Mutations in a minibinder directed at a DUF1499 domain-containing protein

The starting design was a helical minibinder of 63 residues that could not be placed with confidence on its target, a DUF1499 domain-containing protein from Synechococcales. No binding was measured, and every structure and effect described here is a prediction.

Target sequence, possibly one domain of the full protein: MPAAASLLHVAGSVPDTLGLKDGALPTCPSANHCVREDWPLADPIAALAQLQPVVAAMPGTRIETGAEPAATYLHATAESRLFGFIDDLELASDPDHGVLQVRSASRLGDSDLGVNRKRIELLREALLP

Starting binder sequence: QNINDITPDNLTPDRMIELLADLGFPGPDVVEEVERGFLTGSPEDLRRQKKKFIQIYKKAMSQ

Predicted structure:
Amino acid sequence: MPAAASLLHVAGSVPDTLGLKDGALPTCPSANHCVREDWPLADPIAALAQLQPVVAAMPGTRIETGAEPAATYLHATAESRLFGFIDDLELASDPDHGVLQVRSASRLGDSDLGVNRKRIELLREALLP
Amino acid sequence: QNINDITPDNLTPDRMIELLADLGFPGPDVVEEVERGFLTGSPEDLRRQKKKFIQIYKKAMSQ
């Protein structure tokens, strides 16, 4: 496909955790390379729409699902330039519980050196006025 | 180090960063990613990645 290839192409398999399970993004099996949060927000659907262009502008990031304006679920991949590490970012608007569900996780490695937390915090900052 | 002396066993993060700059991949994002690669993968995966990198580097420098 058209996306720029990393130098080493060491990306892992597509995880079986992607998507909502019984209405929720899955918990993290370990905090070392995965962040999972619920963000209380008055309008989670509007928040997801606000974040779509922010996600698309992140380095090496491509929205795989949920680029349409009315999307309630978004999955994006962030691929590193050299090794081809892939992190999966997922956002799910959950207006029934008044939250935006957020998950960012690396496909490979025992530790992400804080990359997933940094990504999540940048998105949270983008929602602040 | 000399190109012919590079092995997976002696390839350090700093050395890999120098060689990546020679290949046209300079910058702080490269440093961060190399550090992540050396610290987050299994030893087996890291060795395989190093072997592949060394092959790419030697091929590029043999032009």
């Amino acid at each position: 496909m058209p996306a720029a290839a990393s130098l080493l192409h060491v990306a892992g398999s597509v995880p079986d955790t992607l998507g909502l399970k019984d209405g929720a993004l899955p918990t993290c099996p370990s905090a070392n390379h995965c962040v999972r949060e619920d963000w209380p927000l008055a309008d989670p659907i509007a928040a997801l729409a606000q974040l779509q262009p922010v996600v698309a502008a992140m380095p090496g990031t491509r929205i795989e699902t949920g680029a349409e304006p009315a999307a309630t679920y978004l999955h994006a991949t962030a691929e590193s330039r050299l090794f081809g590490f892939i992190d999966d970012l997922e956002l799910a608007s959950d207006p029934d519980h008044g939250v935006l569900q957020v998950r960012s996780a690396s496909r490979l490695g025992d530790s992400d050196l804080g990359v997933n937390r940094k990504r999540i915090e940048l998105l949270r900052e983008a929602l602040l006025p | 180090q000399n190109i012919n002396d590079i092995t997976p066993d002696n390839l350090t993060p700093d050395r890999m960063i120098e060689l990546l700059a020679d290949l046209g991949f300079p910058g702080p994002d490269v440093v961060e990613e190399v550090e992540r690669g050396f610290l987050t993968g299994s030893p087996e995966d890291l060795r395989r990645q190093k072997k592949k990198f060394i092959q790419i580097y030697k091929k590029a420098m043999s032009q």

Each candidate carried one binder mutation and was compared with the running best from which it was made, initially the starting design.

(1) The affinity of the E33F candidate was estimated to be lower than that of the running best. The mutation replaced the acidic Glu33, in the binder's second helix, with a large aromatic residue. Neither design had a reliable placement on the target, so contacts could not explain the difference. Glu33 was retained.

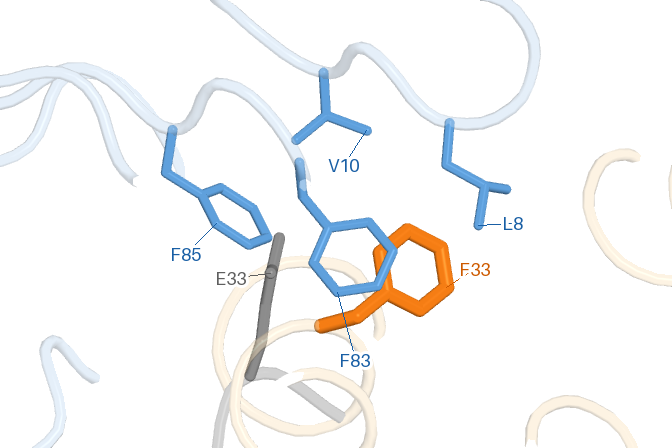
E33F, with the old binder laid onto the new pose, showing the old side chain in gray, the new one in orange and target Leu8, Val10, Phe83 and Phe85 in blue. Here and below, any dashes link polar atoms that lie close in one sampled model; the text counts only contacts that most of the models share.

(2) With E33G, binding was expected to decrease relative to the running best. Glycine removed the side chain altogether, and the binder's position on the target remained uncertain. Glycine tends to destabilize helices, which may have contributed. The mutation was dropped.

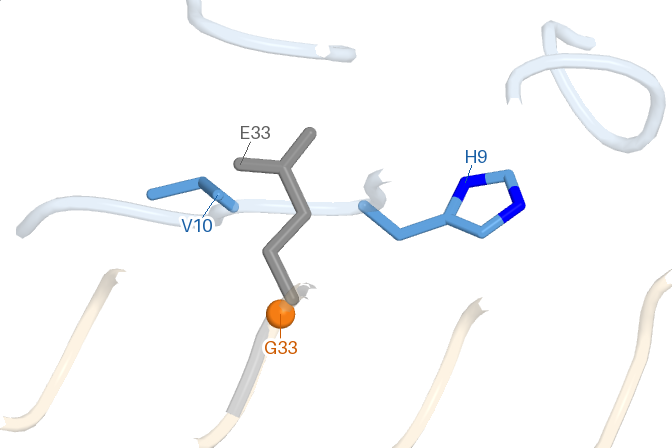
E33G, with the old binder laid onto the new pose, and target His9 and Val10.

(3) Calculations indicated that E33D strongly favored complex formation. Where the Glu33 design had no dependable pose, Asp33 sat against target Ser80 and Leu82, hydrogen bonding to Ser80 and to the backbone of the target loop residues Arg81, Leu82 and Phe83. Aspartate has the same charge as glutamate but is one methylene shorter, which probably put its carboxylate at the right distance to accept bonds from the loop's amide groups. This candidate became the running best.

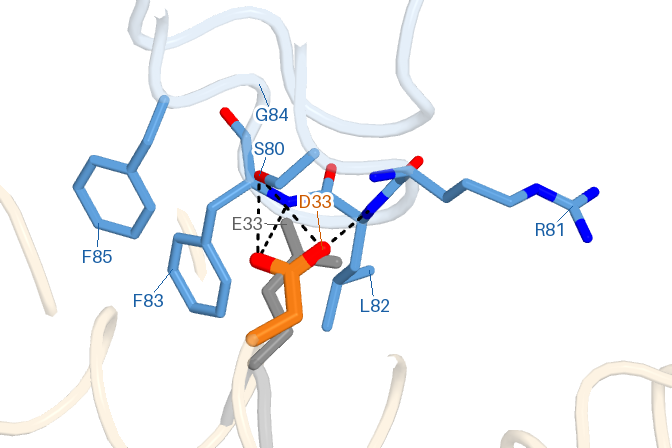
E33D with the target segment from Ser80 to Phe85.

(4) Following Q49E, the target was predicted to be bound less well than by the running best. Gln49, in the binder's third helix, had rested against target Leu8 and Val10, whereas with Glu49 the complex could no longer be modelled with confidence. The two side chains are similar in shape, so the cost may have come from bringing a charge to a nonpolar surface. Gln49 was kept.

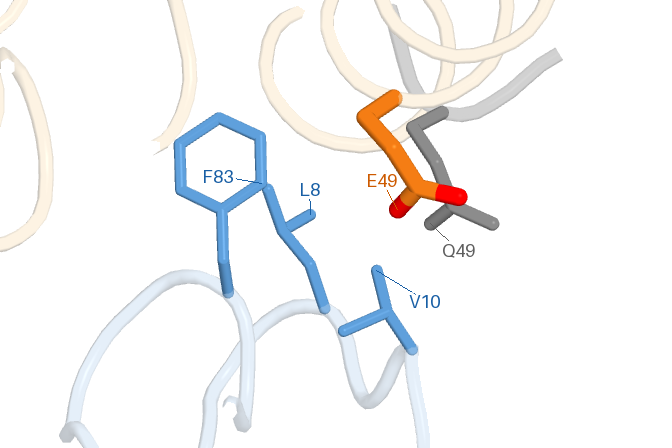
Q49E with target Leu8, Val10 and Phe83.

(5) The G41L candidate probably bound better, according to the predictions. Gly41, in the binder loop after the second helix, had made no consistent contact, while Leu41 lay against target Phe83 and Phe85. Neighboring binder Thr40 also traded its contacts with target Phe85 and Gly109 for one with Ser111. Covering the aromatic rings with an aliphatic side chain was a plausible source of the gain, and G41L was carried forward with E33D.

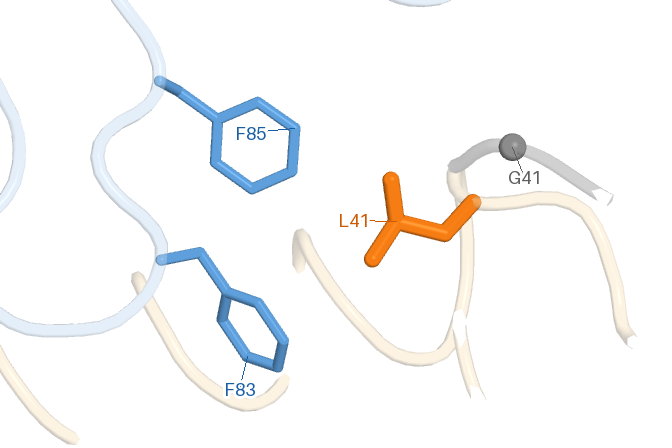
G41L with target Phe83 and Phe85.

(6) D33Y registered a large fall in predicted affinity. Asp33 had been hydrogen bonded to target Ser80 and the backbone of Arg81 to Phe83, and with Tyr33 the binder had no well-defined placement. A bulky, neutral ring presumably could neither fit this loop nor reproduce the bonding of a carboxylate. The candidate was set aside.

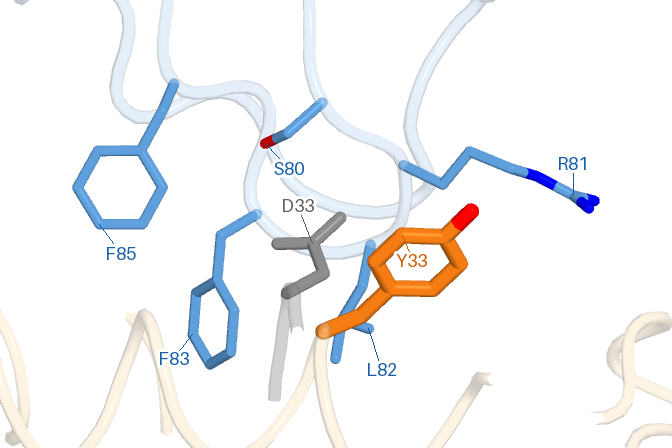
D33Y with target Ser80, Arg81, Leu82, Phe83 and Phe85.

(7) The affinity of the D29Q candidate was estimated to be close to that of the running best. Asp29, in the binder's second helix, had lain against target Arg81 and formed a salt bridge with it, while the neutral Gln29 only grazed that residue. The ion pair therefore appeared to contribute little, as is common when water competes for both charges. Asp29 remained.

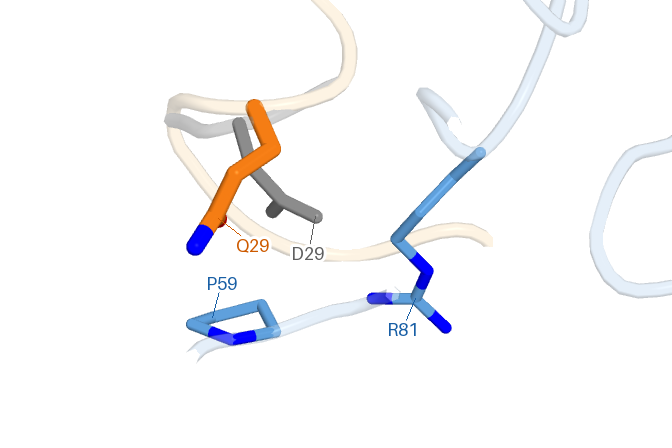
D29Q with target Pro59 and Arg81.

(8) With R36H, binding was expected to weaken. Arg36, in the binder's second helix, had contacted target Phe85 and Leu113 while forming a salt bridge with Asp87 and a hydrogen bond to Ser106, both in target strands. His36 kept only the nonpolar contacts, and binder Thr40 lost touch with target Ser111. Histidine, being shorter and mostly uncharged, probably could not serve the polar partners. Arg36 was retained.

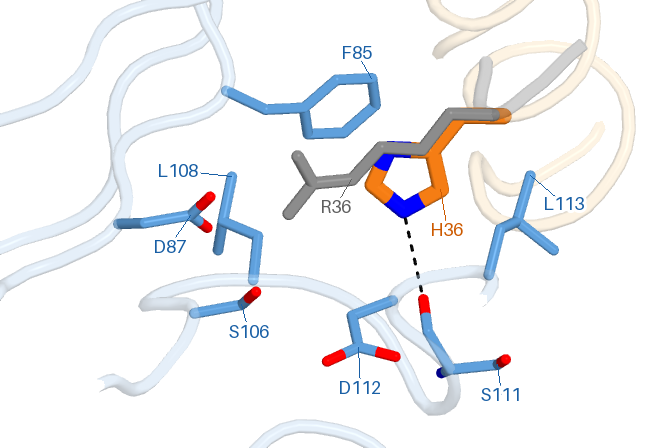
R36H with target residues including Phe85, Asp87, Ser106 and Leu113.

(9) Calculations indicated that D29E was roughly neutral toward complex formation. Although it preserved the negative charge, Glu29 did not keep the salt bridge that Asp29 had made with target Arg81, and it found no other lasting contact. Together with D29Q, this suggested that the interface depended little on this side chain. The running best was unchanged.

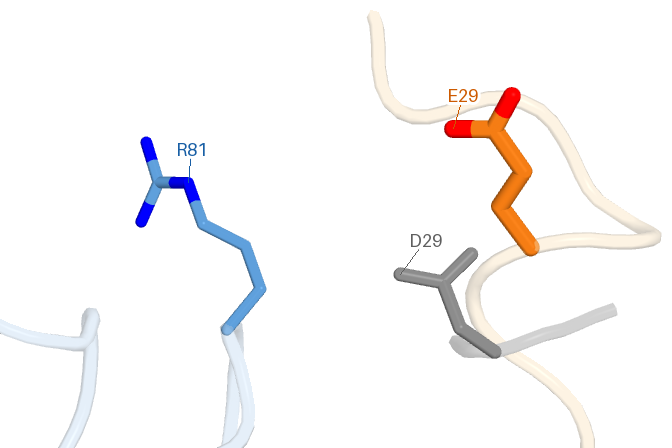
D29E with target Arg81.

(10) Following K52M, the target was predicted to be bound about as well as by the running best. Lys52, in the binder's third helix, had leaned on target Leu8 and hydrogen bonded to its backbone. Met52 kept the packing without the bond, suggesting that a long, flexible side chain could do much the same job with or without an amino group. The mutation was not adopted.

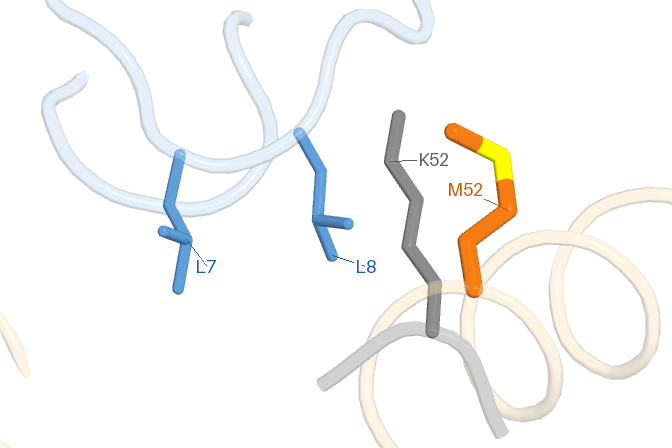
K52M with target Leu7 and Leu8.

(11) The L46Y candidate probably bound less well, as modelled. Both Leu46 and Tyr46, in the binder's third helix, touched target Phe83, and binder Phe25 gained a contact with target Arg81. These contacts did not account for the decline, although the larger, more polar tyrosine may have fitted less comfortably beside Phe83. Leu46 was kept.

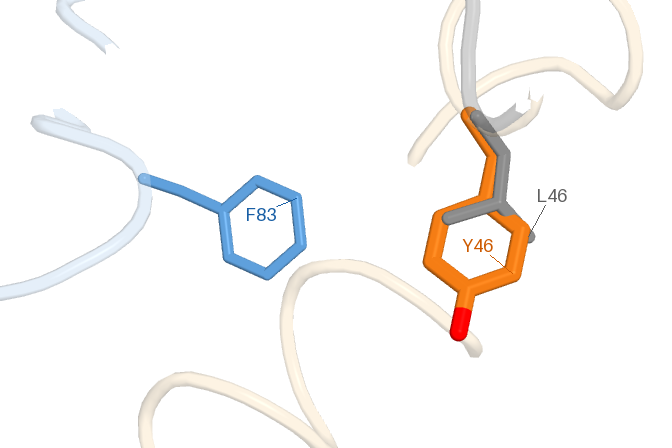
L46Y with target Phe83.

(12) Q49V registered a steep drop in predicted affinity. Val49 met the same target residues as Gln49 did in the running best, namely Leu8, Val10 and Phe83, and binder Asp33 added packing against Phe83. The contacts thus left the loss unexplained. One possibility is that the shorter, β-branched valine suited the third helix poorly. Gln49 stayed in place.

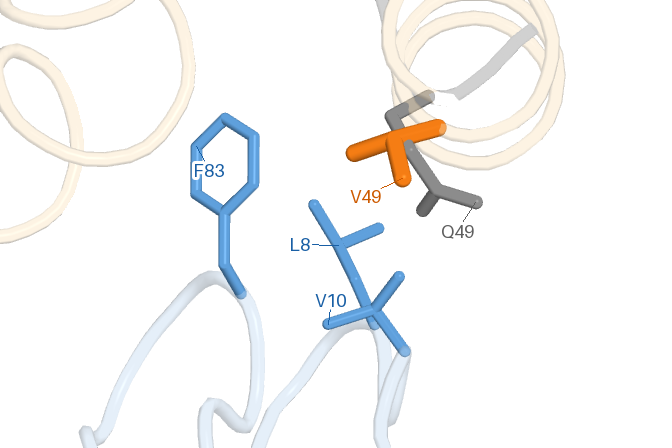
Q49V with target Leu8, Val10 and Phe83.

(13) The affinity of the R36V candidate was estimated to be far lower than that of the running best. Val36 still touched target Phe85 and Leu113 but lacked arginine's salt bridge to Asp87 and hydrogen bond to Ser106. Elsewhere, binder Phe53 and Ile56 left target Leu7, while binder Phe25, Glu32 and Phe53 picked up target Leu7, Val115 and Leu82, respectively. As with histidine, nonpolar contact apparently could not make up for the missing guanidinium group, and the candidate was discarded.

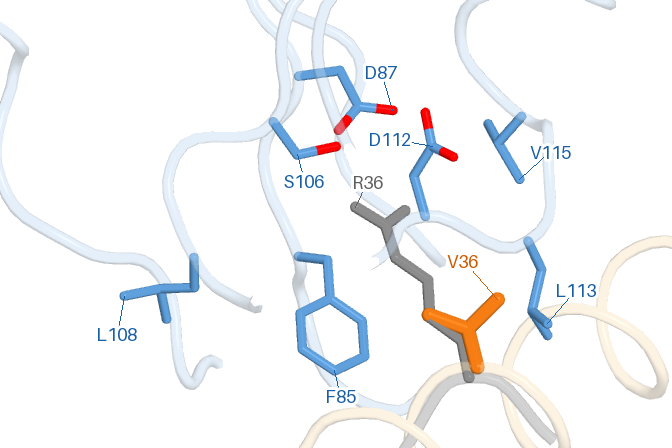
R36V with target residues including Phe85, Asp87, Ser106, Leu113 and Val115.

(14) With D33I, binding was expected to decrease sharply. Ile33 stayed against target Leu82 but made none of aspartate's hydrogen bonds to Ser80 and the loop backbone. Binder Val34, Leu46 and Gln49 also lost their respective contacts with target Leu82, Phe83 and Leu8, although binder Phe25 reached Leu7. A nonpolar side chain probably left the loop's amide groups without a partner. Asp33 was retained.

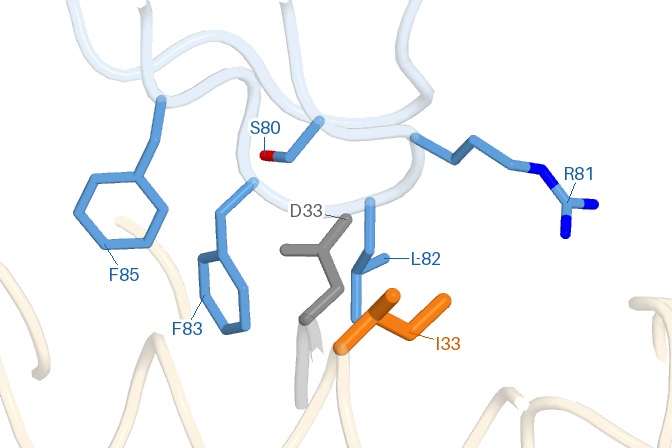
D33I with target Ser80, Arg81, Leu82, Phe83 and Phe85.

(15) Calculations indicated that V30I favored complex formation. Val30, in the binder's second helix, had only brushed target Arg81, whereas Ile30 packed against it. The added carbon probably closed a small gap, and the aliphatic stem of arginine can accept a nonpolar neighbor despite its charged tip. V30I joined E33D and G41L in the running best.

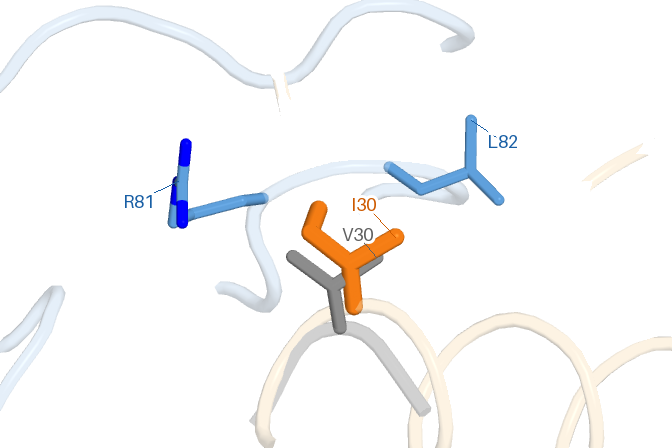
V30I with target Arg81 and Leu82.

(16) Following L20A, the target was predicted to be bound better than by the running best. Ala20, in the binder's first helix, touched target Leu82 just as Leu20 had. In the following binder loop, Phe25 gained contacts with target Leu7 and Arg81, and the backbone of Pro26 formed a hydrogen bond to Arg81. Meanwhile, binder Met16 and Val34 lost contact with target Leu82, as did Gln49 with target Leu8. The smaller side chain may have let the binder loop settle closer to the target. L20A was carried forward.

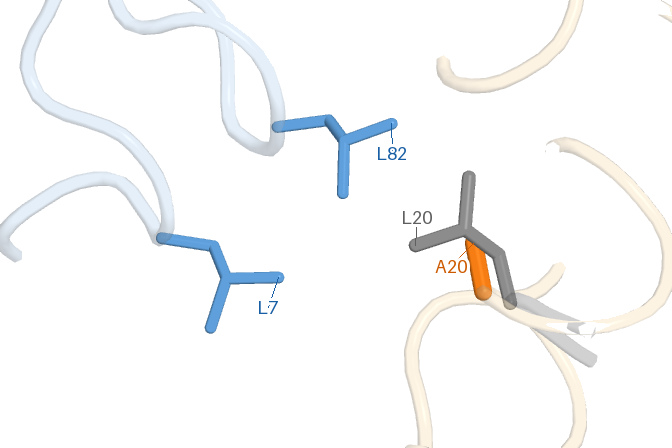
L20A with target Leu7 and Leu82.

(17) The T40I candidate probably bound more weakly, according to the calculations. Thr40, at the end of the binder's second helix, had contacted target Ser111 and Leu113 and shared a backbone-to-backbone hydrogen bond with Asp110. Ile40 lay instead against target Phe85, Leu108 and Gly109, and binder Phe53 gained a contact with Leu82. The larger side chain may have shifted the helix end enough to break the backbone pairing. Thr40 was kept.

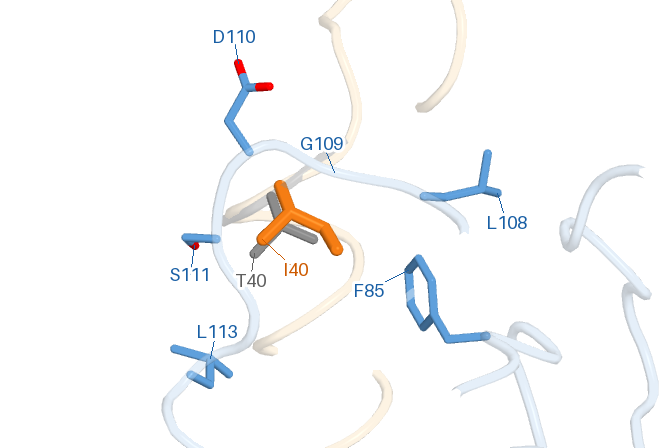
T40I with target Phe85, Leu108, Gly109, Asp110, Ser111 and Leu113.

(18) T40H registered a decline in predicted affinity. His40 touched target Gly109 and Ser111 and hydrogen bonded to the Ser111 backbone, and binder Phe53 again reached target Leu82. However, threonine's backbone bond to Asp110 and its contact with Leu113 were gone. A polar and a nonpolar replacement had lost the same interactions, suggesting that compact size mattered here. The mutation was dropped.

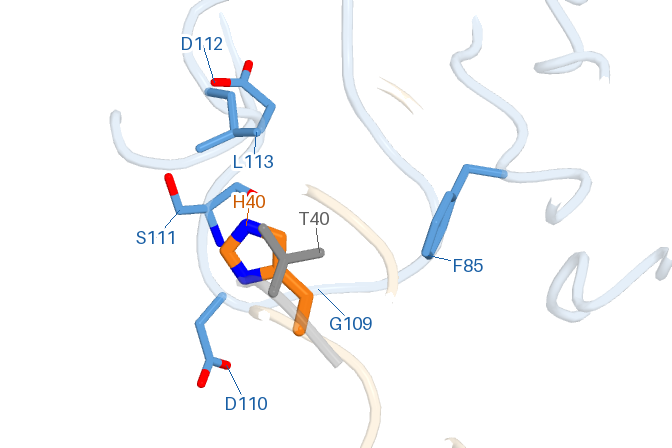
T40H with target Phe85 and the segment from Gly109 to Leu113.

(19) The affinity of the D33A candidate was estimated to be much lower than that of the running best. Ala33 touched only target Arg81, giving up aspartate's hydrogen bonds to Ser80 and the loop backbone along with its packing on Leu82 and Phe83. Target Leu82 exchanged binder Ala20 for Met16 and Val34, and target Arg81 exchanged binder Phe25 and Ile30 for Asp29. Because alanine is small and favors helices, the loss pointed to the missing carboxylate rather than to crowding. Asp33 was retained.

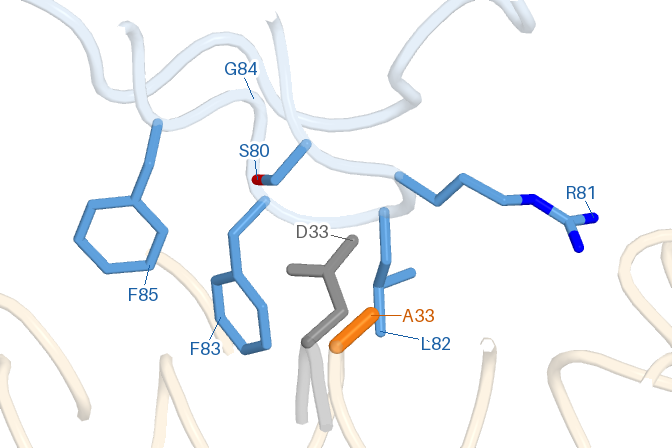
D33A with the target segment from Ser80 to Phe85.

The best design overall was candidate 16, which combined L20A, V30I, E33D and G41L. It was predicted to bind far better than the starting design, and its interface was modelled with confidence.

Final binder sequence: QNINDITPDNLTPDRMIELAADLGFPGPDIVEDVERGFLTLSPEDLRRQKKKFIQIYKKAMSQ

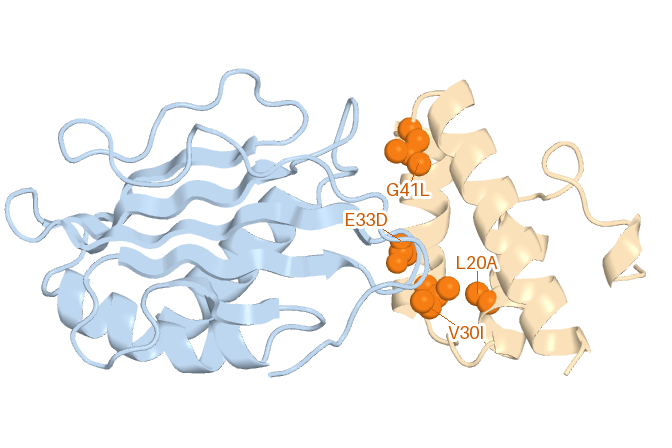
The whole final complex, with the target in pale blue, the binder in pale orange and the side chains that differ from the start as orange spheres.

The predictions favored an interface built on two polar anchors in the binder's second helix. Position 33 called for aspartate, whose short side chain engaged target Ser80 and the backbone of Arg81 to Phe83. Glutamate, tyrosine, isoleucine and alanine were all far poorer, and phenylalanine and glycine fell below even glutamate. Position 36 called for arginine, which reached past target Phe85 to Asp87 and Ser106, as histidine and valine did not.

Around these anchors, the predictions favored aliphatic side chains of suitable size: leucine at binder position 41 against target Phe83 and Phe85, leucine rather than tyrosine at 46 against Phe83, isoleucine at 30 against Arg81, and a small alanine at 20 beside Leu82. They preferred a compact threonine at 40, with its backbone paired to target Asp110, and a neutral glutamine at 49 beside target Val10 and Phe83. Binder positions 29 and 52 tolerated the replacements tried, even at the cost of a salt bridge or hydrogen bond. On this computed evidence, the changes to avoid were replacing either anchor, adding bulk at 40 or 46, and placing an acidic or β-branched residue at 49.